The starting design was a small helical binder that leaned its second and third helices against the target, a nucleoside 2-deoxyribosyltransferase from Betaproteobacteria.

Starting binder: RSREEIFEAIFELLEKLLDAAERNPGSEDSFLDLAEAVDAGTRDFTFEERRAVRAAFVLARRAVGGGTAESLARFRRELRRYLPELIEALRRR

Target: MKIYLAGPDVFRPDALAWAEQARALLQRHGHHALIPLDNTETTAAGIYRANIALIAEADAVIANLNPFRGCEPDSGTAFEVGYAIASKKTVIGYLDDDRPQIEKLAGSVDAQGMSIENFGLPINLMLGIPCRIVRGSLTDALALLDGD

The binder's second helix lay over target L16 and A17, while its third reached from target P13 and E20 across to the loop around N39. Nothing here was measured: every structure was computed, and every effect came from comparing modelled interfaces. Each design was built on the incumbent, the best one so far.

We began with L59E, at a third-helix leucine that packed on target T40. One would expect this variant to bind more weakly than the incumbent, so it was dropped. The glutamate still lay against that threonine, but a charge probably suited the spot less well than a hydrophobic side chain.

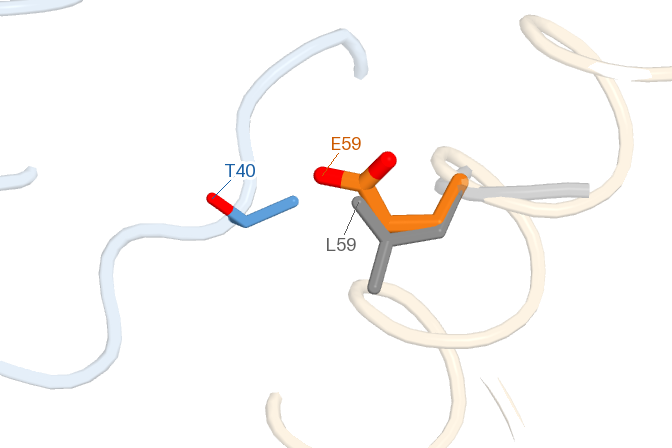
L59E beside target T40, with the old side chain gray, the new one orange and the target's residues blue. The close-ups each come from a single predicted structure, whose polar contacts are dashed; the text goes by what most predictions agree on, which may be fewer bonds.

Next came D39A+R61F+R62D. Binder D39 had hydrogen-bonded to the backbone of target L16 and A17, R61 formed a salt bridge with target E20, and R62 bonded to the backbone of target D38. What followed for predicted binding was severe impairment, and the design was discarded. It could not be placed reliably on the target. Stripping out so much polar anchoring was a plausible cause, though no single mutation could be blamed.

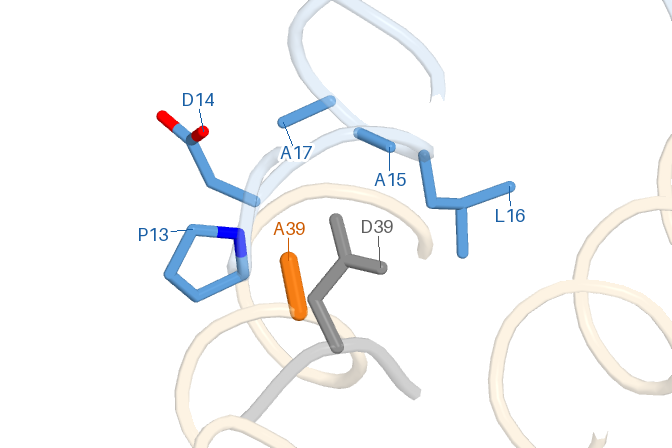
D39A with target residues P13 through A17.

In A35D+V38L+V58I, binder A35 and V38 had both rested on target L16, and V58 on the target's D38–T40 loop. The computed affinity trailed the incumbent's by far, and we kept none of these. No dependable arrangement emerged. Each side chain had grown, and one had gained a charge beside the target's leucine, so crowding or charge burial may have been responsible.

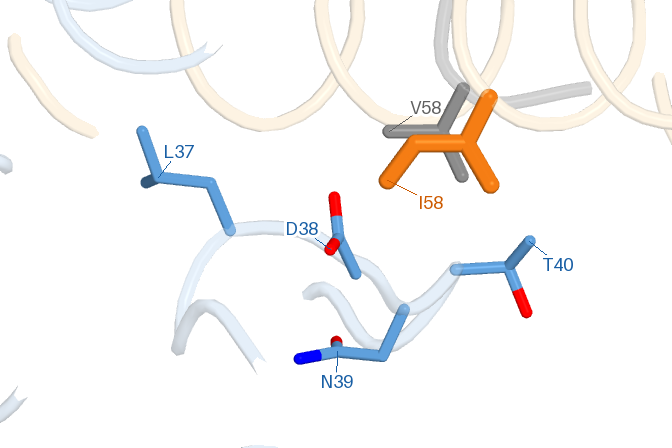
V58I with target residues L37 through T40.

D39M+R43W+R50Q changed the binder's backbone-binding aspartate, a loop arginine that grazed target P13, and an arginine bonded to that proline's backbone. When these were introduced, modelled binding was greatly weakened, and the incumbent stayed. The binder's position was again uncertain. Methionine, like alanine earlier, could not reproduce the bonds of binder D39, a possible common cause.

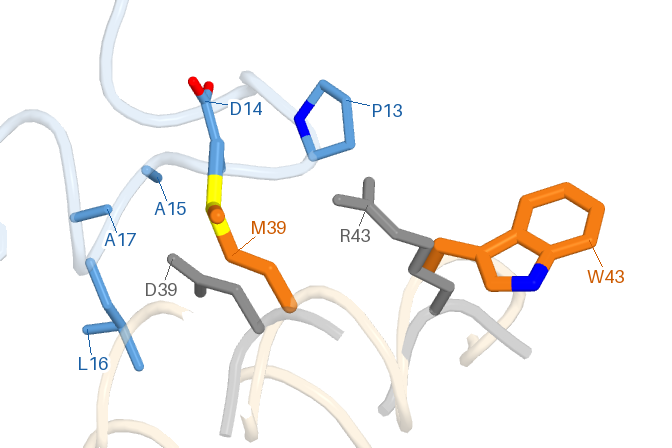
D39M and R43W with target residues P13 through A17.

Then came F31V+E36R+R54Q. Binder F31 and E36 had only brushed target E20 and A17, respectively, while R54 bonded to the backbone of target V10 and packed on L16. One would expect this variant to bind more tightly, and it became the incumbent.

Binder V31 now packed on target E20, R36 skimmed target A17 and Q21, and Q54 kept the L16 contact without the hydrogen bond. Elsewhere, binder F47 met target F11 and R51 gained a bond to the backbone of target N39, although V58 lost target T40. The helices may have settled more comfortably, but the credit belonged to the group.

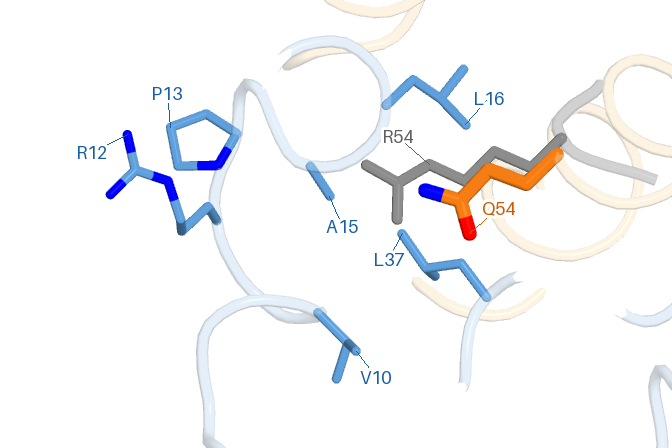
R54Q among target V10, R12, P13, A15, L16 and L37.

The binder was next changed by L32F+A55G+V58P. Its L32 had packed on target A17 and Q21, A55 on target T40, and V58 on target D38 and N39. The predicted consequence was impairment, and the set was dropped. The phenylalanine traded target A17 for E20, the glycine hardly reached the target loop, and the proline held only D38. Glycine and proline also tend to destabilize helices, which may have added to the cost.

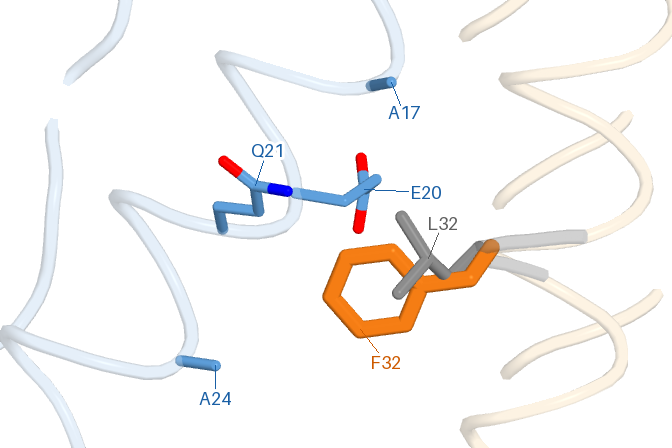
L32F with target A17, E20, Q21 and A24.

G26V altered a binder loop glycine that had no lasting contact with the target. The computed affinity exceeded the incumbent's, so the valine was carried forward. It made no lasting contact either, leaving the gain unexplained by the interface. It might have stiffened the loop before the second helix.

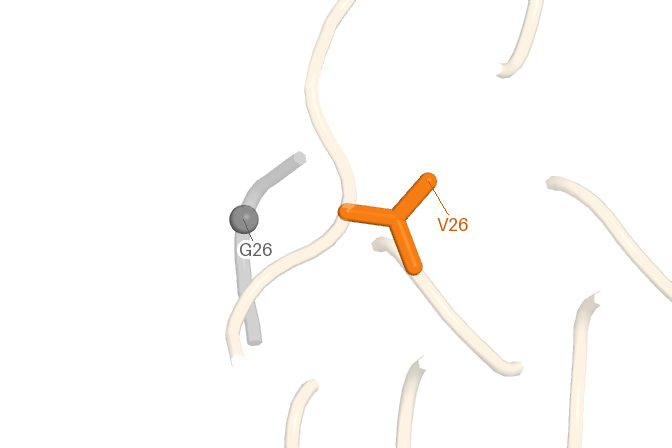
G26V, with the old binder laid onto the new pose and no target residue near enough to draw.

F57Y added a hydroxyl to a binder ring that packed on target L16 and E20. With it, predicted binding was essentially unchanged, and the phenylalanine stayed. Tyrosine kept the packing and hydrogen-bonded to target E20, but that bond perhaps only replaced one with water.

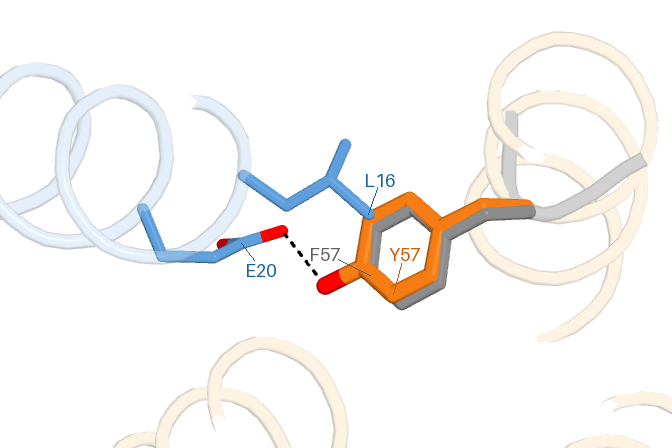
F57Y with target L16 and E20.

R61D reversed the charge of a binder arginine that, in the incumbent, formed salt bridges with target E20 and D38 while lying near target R23. One would expect weaker binding from this variant, and the arginine was retained. The aspartate lost the bridges and put a negative charge beside target E20. Evidently the acidic neighbours mattered more than any repulsion from target R23.

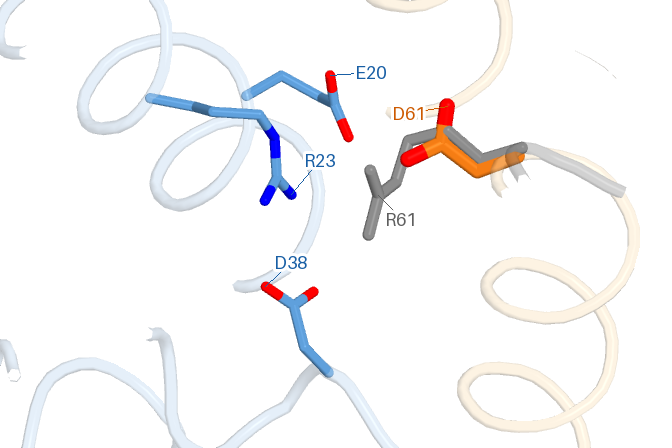
R61D with target E20, R23 and D38.

R3K+L17Q+L59E combined mutations at first-helix positions away from the target with another look at the leucine on target T40. What followed was a large loss of predicted binding, so we set it aside. Binder E59 still touched the threonine, and K3 and Q17 stayed clear of the interface. L59E had already been costly alone, and L17Q might have further loosened the binder's own core.

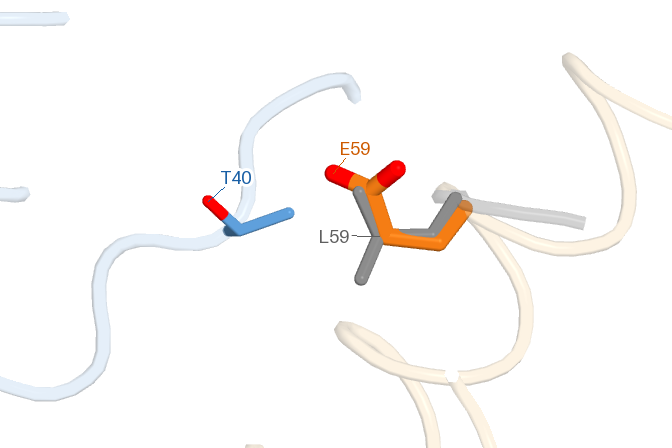
L59E against target T40.

In S2T+R3K+V58A, only binder V58 had been in steady contact, packing on target D38 and N39. The modelled affinity surpassed the incumbent's, and all these mutations were adopted. Alanine touched only target D38, while binder T2 and K3 remained off the interface. A small, helix-friendly residue may have fitted here better than isoleucine or proline, though none was tested alone.

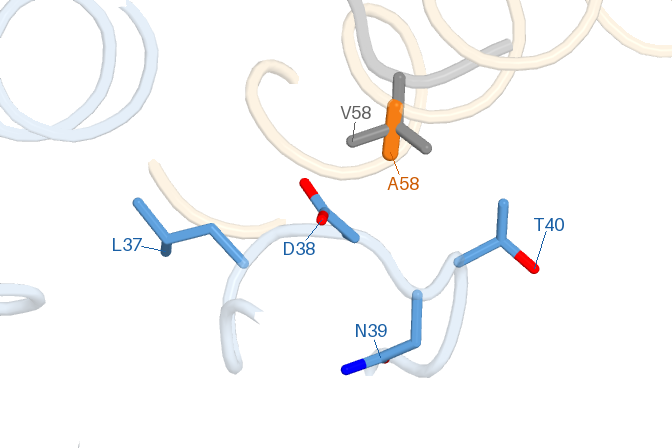
V58A with target residues L37 through T40.

E28Y+R36I+R51L came next. Binder E28 had grazed target A24 and Q27, and R36 target A17 and Q21. Binder R51 bonded to target N39 and the backbones of N39 and E41, and packed on target T42 and I47. Once these mutations were introduced, predicted binding fell sharply, and they were rejected. No trustworthy pose was found. Leucine's inability to make the arginine's hydrogen bonds was the leading suspect.

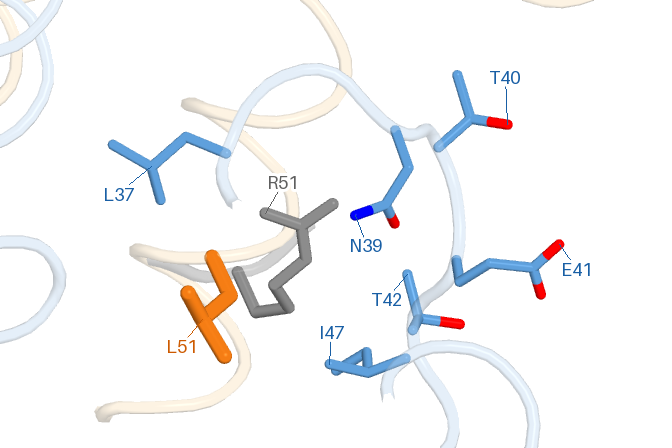
R51L, laid onto the earlier design's pose, with target L37, N39 through T42, and I47.

R51H changed that same loop-binding arginine by itself. One would expect this variant to hold the target less tightly, so the incumbent stood. Histidine kept the bond to the target's E41 backbone and the packing on I47, but lost N39 and T42. The position seemed to need arginine's reach and multiple hydrogen-bond donors.

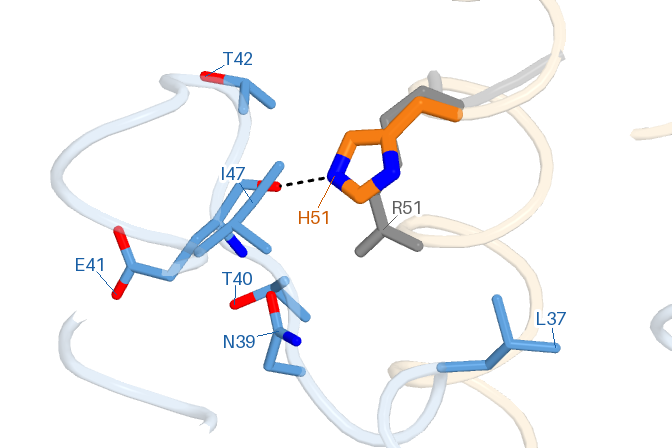
R51H with target L37, N39 through T42, and I47.

A40R replaced a second-helix alanine that made no persistent target contact. The model showed no net effect on binding, and the alanine remained. The arginine found no partner on the target either, which probably explained the indifference.

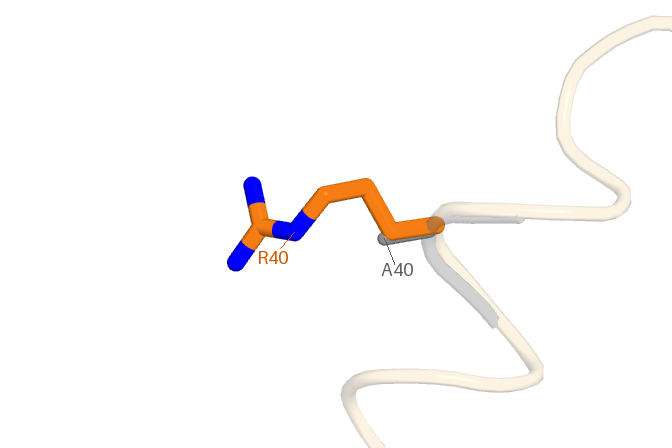
A40R, with no target residue close enough to show.

In A56V+G66E+Y82L, binder A56 and G66 had been off the interface, and Y82 just brushed target T42. The computed affinity roughly equalled the incumbent's, and the mutations were not kept. None of the new residues engaged the target, and binder R50 lost its packing on target P13. These positions appeared fairly tolerant.

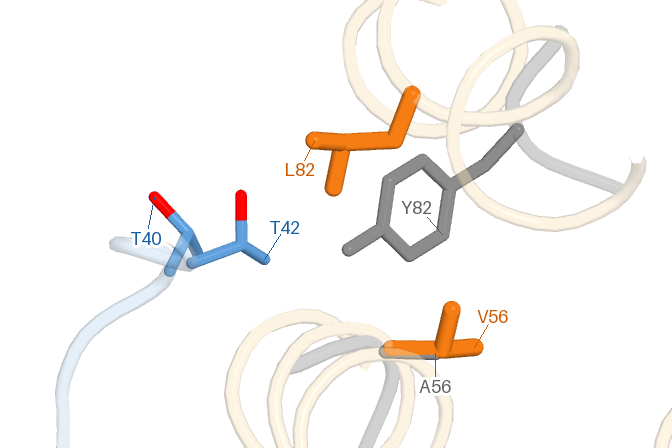
Y82L and A56V with target T40 and T42.

We then looked at L32R+R50Y+A52G. Binder L32 had packed on target A17 and Q21, R50 bonded to the backbone of target R12 and packed on P13, and A52 grazed target T42. With these introduced, predicted binding was weakened, and the incumbent held. Binder R32 shifted to target E20, Y50 moved to pack on and bond to the backbone of target A15 and L16, and G52 lost contact. The new contacts apparently did not repay the old ones, though the glycine could also have loosened the helix.

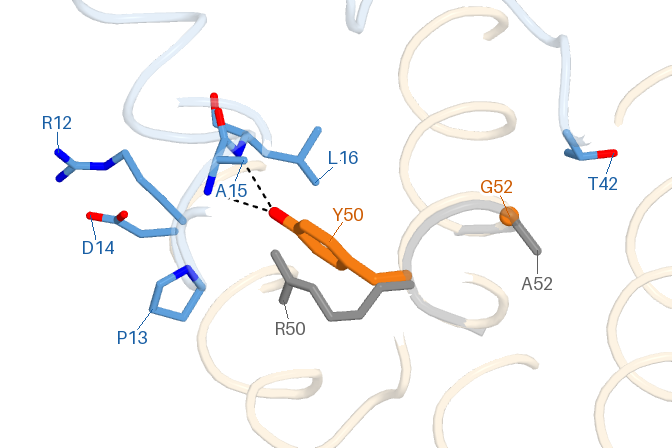
R50Y and A52G with target residues R12 through L16 and T42.

The best design overall therefore carried S2T+R3K+G26V+F31V+E36R+R54Q+V58A. It had a confidently modelled interface and was predicted to bind far better than the starting design.

Final binder: RTKEEIFEAIFELLEKLLDAAERNPVSEDSVLDLARAVDAGTRDFTFEERRAVQAAFALARRAVGGGTAESLARFRRELRRYLPELIEALRRR

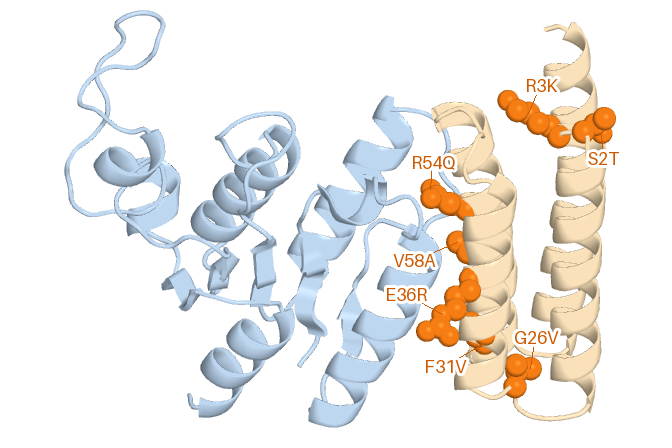
The whole final complex, with the target pale blue, the binder pale orange and side chains that differ from the start as orange spheres.

So what did this target want? The predictions favored hydrophobic cover around target L16 and A17, supplied by binder L32, A35, V38 and F57, with F47 on target F11 and an uncharged L59 on target T40. They favored long, positive side chains at binder 51, to grip the target's N39–E41 backbone, and at 61, facing target E20. On evidence from combined mutations only, they also favored keeping binder D39 and R50 against the target's backbone, alanine at 58, and V31, R36 and Q54 as a set. Away from the interface, valine was preferred to glycine at binder 26.

The things to avoid were an acid at binder 59 or 61, a shorter side chain at 51 and, less certainly, extra bulk against target L16 or glycine and proline within the third helix.